User: How does this 69-residue minibinder sit on its target, a DUF2153 domain-containing protein from a Candidatus Bathyarchaeota archaeon?

Target: MPPSARRLRGTEPPYTLVSSVNQNWIQRSENTLKRLRRLIETPDQDRLDLVRVMRFAFGALGQSLAGWMQWINSPEIMSTFTRDELEEMAKTIAGMVEQFIEYDIKITEEGMRKGLAKQRAAREGIRFVI

Starting design: MDYRRQMFLFFGREFLRFFREALELARKAVKKAKDSDDDDDEFDEEIERFLERMDEWFQAFSKWFERLE

Model: Its two helices lie across a largely helical, hydrophobic surface. On the first, Phe8 nestles among target Trp68, Trp71, Ile72 and Phe81, while Phe11 and Phe15 meet target Trp25. On the second, Phe50, Leu51 and Met54 gather around target Phe58. Every structure and every gain, loss or tie here is computed, not measured.

User: Do the binder substitutions F11W and F15S do anything to binding?

Model: Yes, they are predicted to weaken it. Trp11 loses target Val18, and Ser15 no longer reaches target Leu65. Serine offers little to a hydrophobic patch, but either change could be responsible.

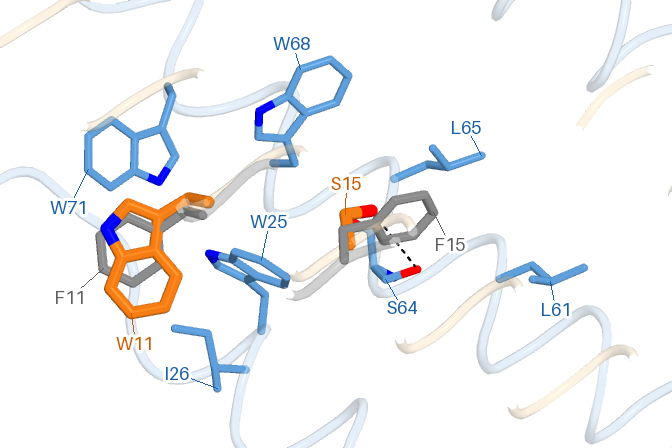
F11W and F15S near Trp25, Leu65 and Trp71, with old side chains gray, new ones orange and target residues blue. Only one of the repeated predictions is pictured each time, with dashes for its possible hydrogen bonds; some don't hold up in repeat predictions, and the text doesn't count them.

User: What happens to affinity with R5I and E21P?

Model: Predicted affinity falls, with no reliable placement of the binder. Arg5 can no longer pair with target Glu85, and proline may disrupt the first helix.

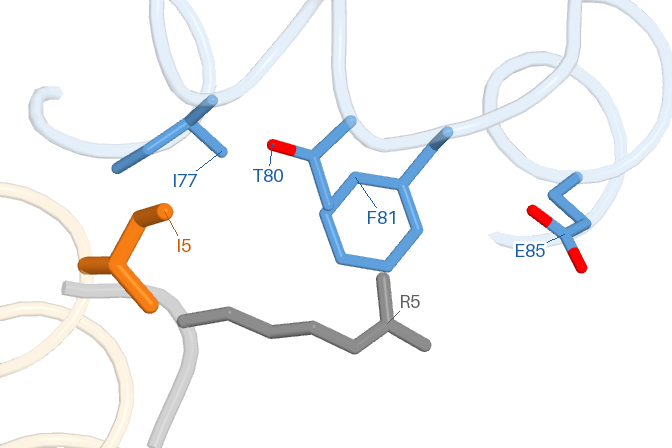
R5I beside target Thr80, Phe81 and Glu85.

User: And binding with R5H and E21M?

Model: It is expected to stay level. His5 gives up the salt bridge and only grazes target Ile77, while Met21 keeps touching target Leu33. This suggests proline was the previous step's larger problem.

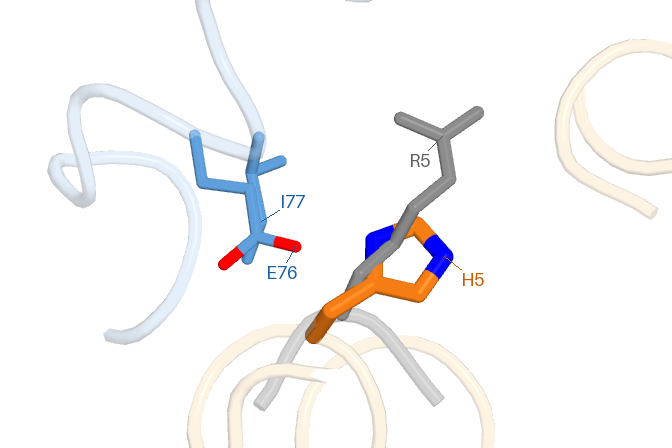
R5H near target Glu76 and Ile77, with the old binder overlaid on the new pose.

User: Do G12Q and F65N change anything?

Model: Not really, the prediction is neutral. Gln12 gains a hydrogen bond to target Trp68, while binder Phe8 loses its own and Asn65 lets go of that ring. These changes may cancel.

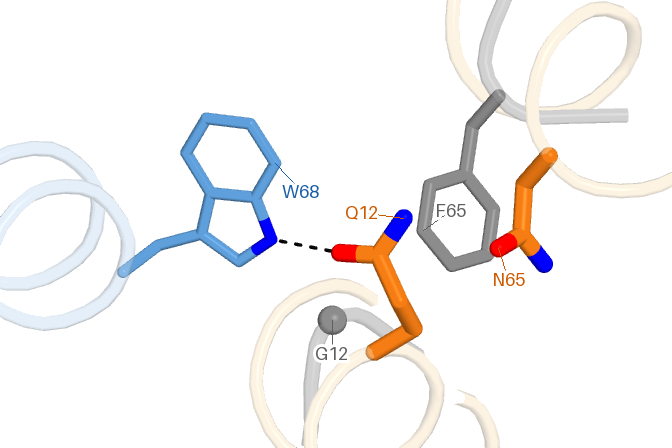
G12Q and F65N around target Trp68.

User: How does affinity respond to D44P and L51Q?

Model: It falls in the prediction. Pro44 forfeits a salt bridge to target Arg47, and polar Gln51 abandons target Met54 and Phe58. Either loss, or proline straining the second helix, could explain it.

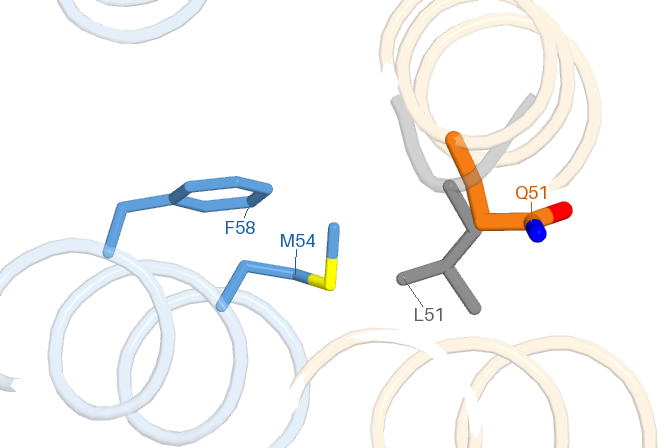
L51Q beside target Met54 and Phe58.

User: What becomes of binding with M7K, A26S and M54R?

Model: It is predicted to deteriorate sharply, leaving no dependable pose. Binder Met7 had touched target Trp71, and binder Ala26 and Met54 had touched target Phe58. Charged or polar groups probably suit these greasy sites poorly.

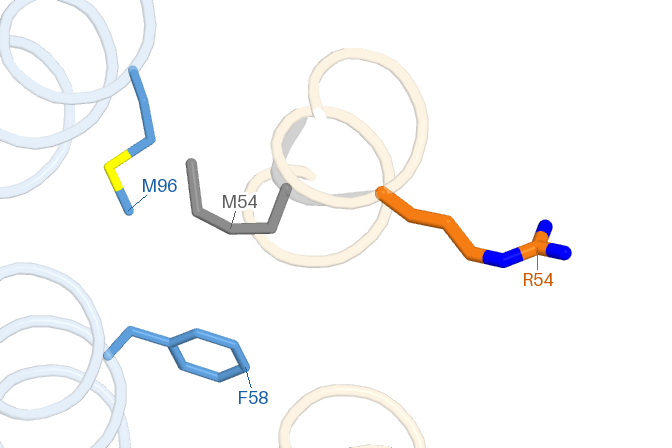
M54R near target Phe58 and Met96, with the variant overlaid on the earlier pose.

User: Do R5F and K28L affect binding?

Model: Hardly, by the prediction. Phe5 keeps contact with target Thr80 without arginine's polar bonds, and Leu28 settles against target Ile40. Again, the salt bridge looks dispensable.

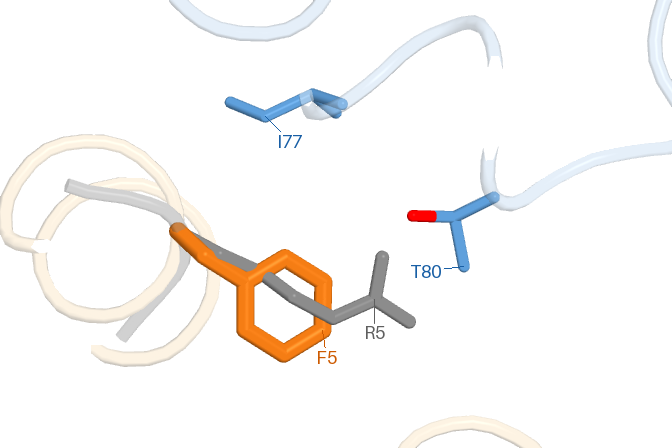
R5F near target Ile77 and Thr80, with the old binder overlaid on the new pose.

User: What does F8V do to affinity?

Model: Modelled affinity drops. Valine still reaches target Trp68, Trp71, Ile72 and Phe81, but loses Met69, Ile77, Met89 and the backbone hydrogen bond to Trp68. This pocket apparently needs a larger side chain.

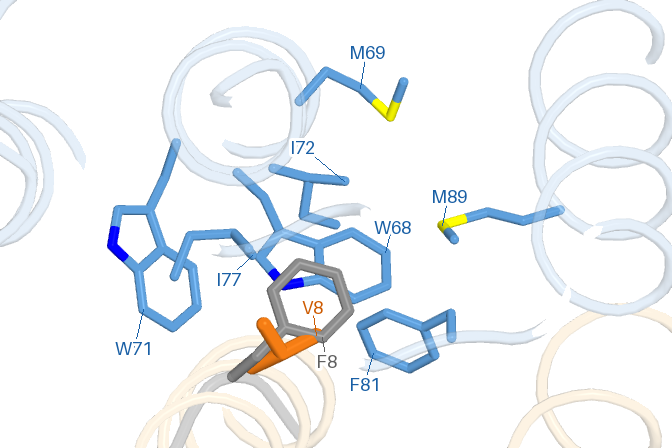
F8V among target Trp68, Ile72, Phe81 and Met89.

User: How does binding fare with F8L, K32V and F43D?

Model: It is expected to worsen, and the pose becomes uncertain. Gone are the pocket-filling ring, Lys32's hydrogen bond to the target's Ile40 backbone, and Phe43's ring against target Val51. Their effects cannot be separated.

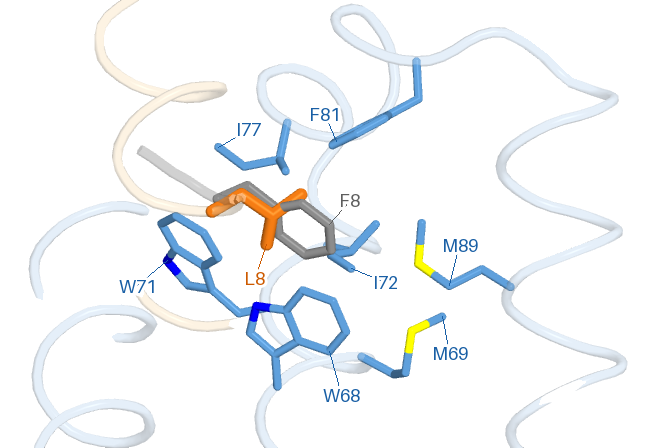
F8L among target Trp68, Trp71 and Phe81.

User: Do E21A, D38E and F50Y make a difference?

Model: Little is predicted. Ala21 still touches target Leu33, and Glu38 loses a backbone hydrogen bond to target Arg47. Tyr50 trades contact with target Phe100 for a hydrogen bond to the Gln99 backbone.

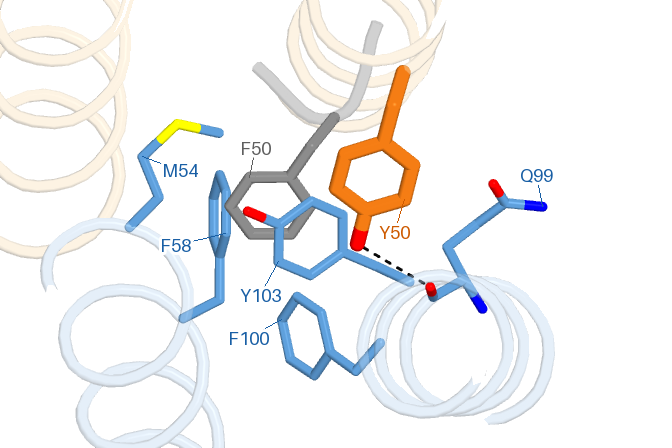
F50Y near target Phe58, Gln99, Phe100 and Tyr103.

User: What happens to affinity with F11G?

Model: Predicted affinity rises, and this becomes the current lead. Phe11 lay against target Val18, Trp25, Ile26 and Trp71, whereas glycine merely brushes the nearby tryptophans. Binder Glu21 gains a salt bridge to target Arg37. Removing the ring may relieve crowding, though the contacts alone don't establish that.

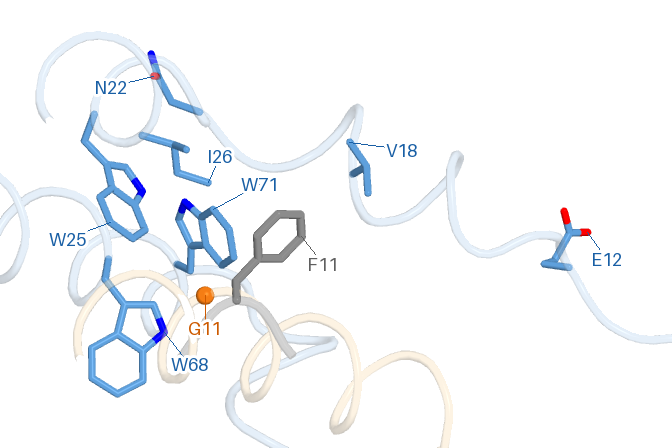
F11G near target Trp25, Ile26 and Trp71.

User: And binding when the current lead carries F15W and W57Y?

Model: It is predicted to deteriorate greatly. Trp15 keeps its neighbours, adds target Met96, and hydrogen-bonds to target Ser64 and the Leu61 backbone. Tyr57 shifts its hydrogen bond from the target's Thr92 backbone to Gly95. The contacts don't explain the loss, although tryptophan may be too bulky at 15.

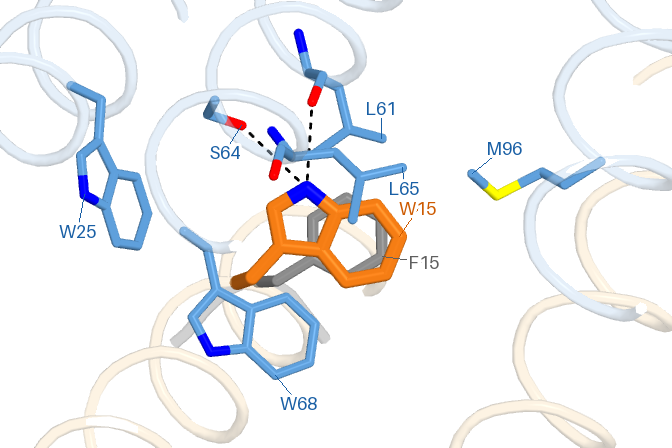
F15W among target Trp25, Leu61, Ser64 and Met96.

User: Do A26L and D37T alter binding?

Model: Yes, they strengthen it in the prediction, and both join the current lead. Ala26 touched only target Met54, while leucine also reaches Ala57 and Phe58, plausibly filling spare hydrophobic space. Thr37 just skims target Arg47, so leucine is the likelier contributor.

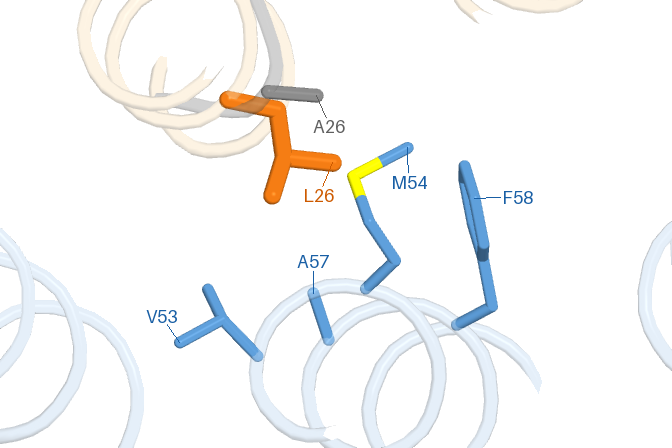
A26L against target Met54, Ala57 and Phe58.

User: Where does affinity go with V30L and F61W?

Model: Computed affinity holds steady. Leu30 makes fuller contact with target Leu50, while Trp61 keeps target Thr92 and exchanges Trp68 for Met96. Neither is carried forward.

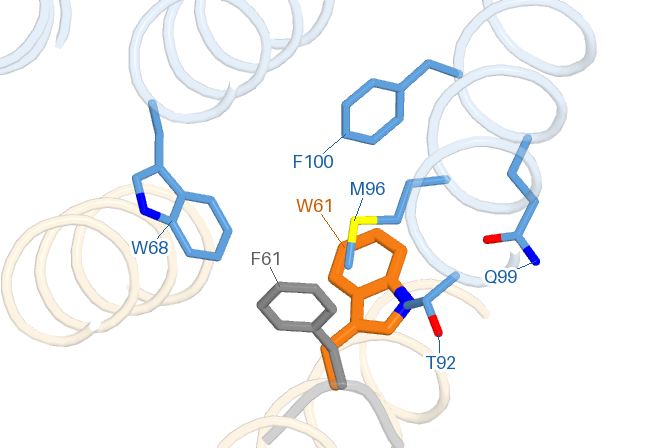
F61W near target Trp68, Thr92 and Met96.

User: What about binding with D2S and F61W?

Model: It is expected to weaken. Binder position 2 has no lasting contact before or after. Trp61 keeps target Trp68 and Thr92 and adds Ile93 and Met96, while binder Leu51 loses target Met54. The cause is unclear, but tryptophan brings no net gain in either pairing.

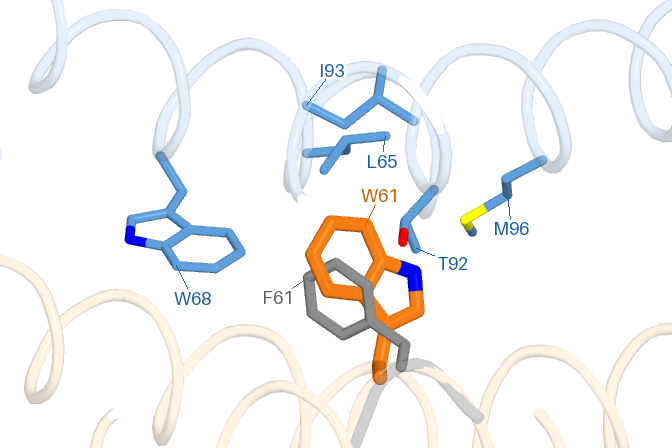
F61W near target Trp68, Thr92, Ile93 and Met96.

User: Do A29L, I47L and F50D affect binding?

Model: Yes, predicted binding strengthens, and all three are kept. Leu29 adds target Leu39 to its Ile40 contact, and Leu47 adds target Met54 to Leu50. Asp50 leaves target Phe58 and Gln99, but hydrogen-bonds to Tyr103 and forms a salt bridge with Lys106. Fuller packing and complementary charge may both help.

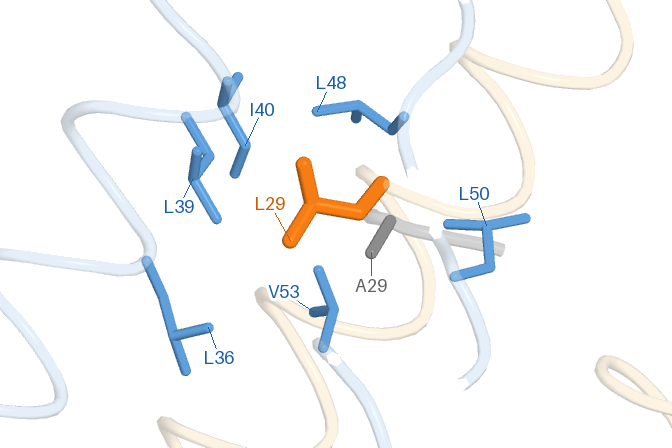
A29L near target Leu36, Leu39 and Ile40.

User: Which design is best overall?

Model: The current lead, carrying F11G, A26L, A29L, D37T, I47L and F50D. It is predicted to bind far better than the start, with a confidently modelled interface.

Final design: MDYRRQMFLFGGREFLRFFREALELLRKLVKKAKDSTDDDDEFDEELERDLERMDEWFQAFSKWFERLE

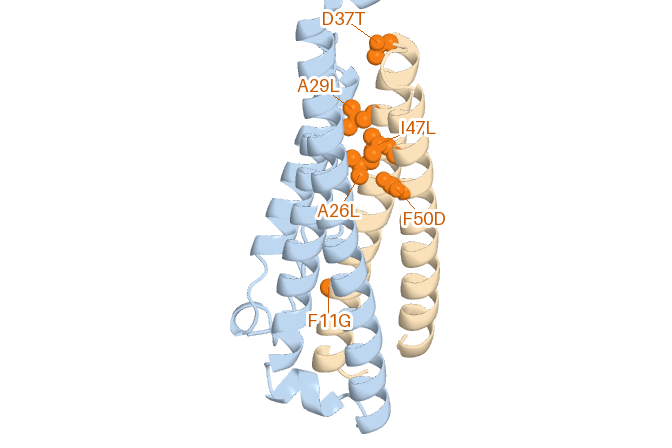
The final complex, with the target pale blue, the binder pale orange and changed side chains as orange spheres.

User: So what does this target want from a binder?

Model: The predictions favor a hydrophobic core with side chains sized to each site. Keep Phe8 in the pocket around target Trp68 and Phe81, and Phe15 by target Trp25 and Leu65. At binder position 11, they prefer glycine to phenylalanine. Around target Met54 and Phe58, they favor the binder's Leu26, Leu47, Leu51 and Met54, with Leu29 against target Leu39 and Ile40. Binder Asp50 suits target Tyr103 and Lys106, while binder positions 5 and 21 tolerate several side chains.

Avoid shrinking Phe8. Be wary of helical prolines, of polar replacements at binder positions 7, 15, 26, 43, 51 and 54, and of tryptophan at 11, 15 or 61. Apart from F8V and F11G, these lessons come from combined substitutions, so each position's share remains uncertain.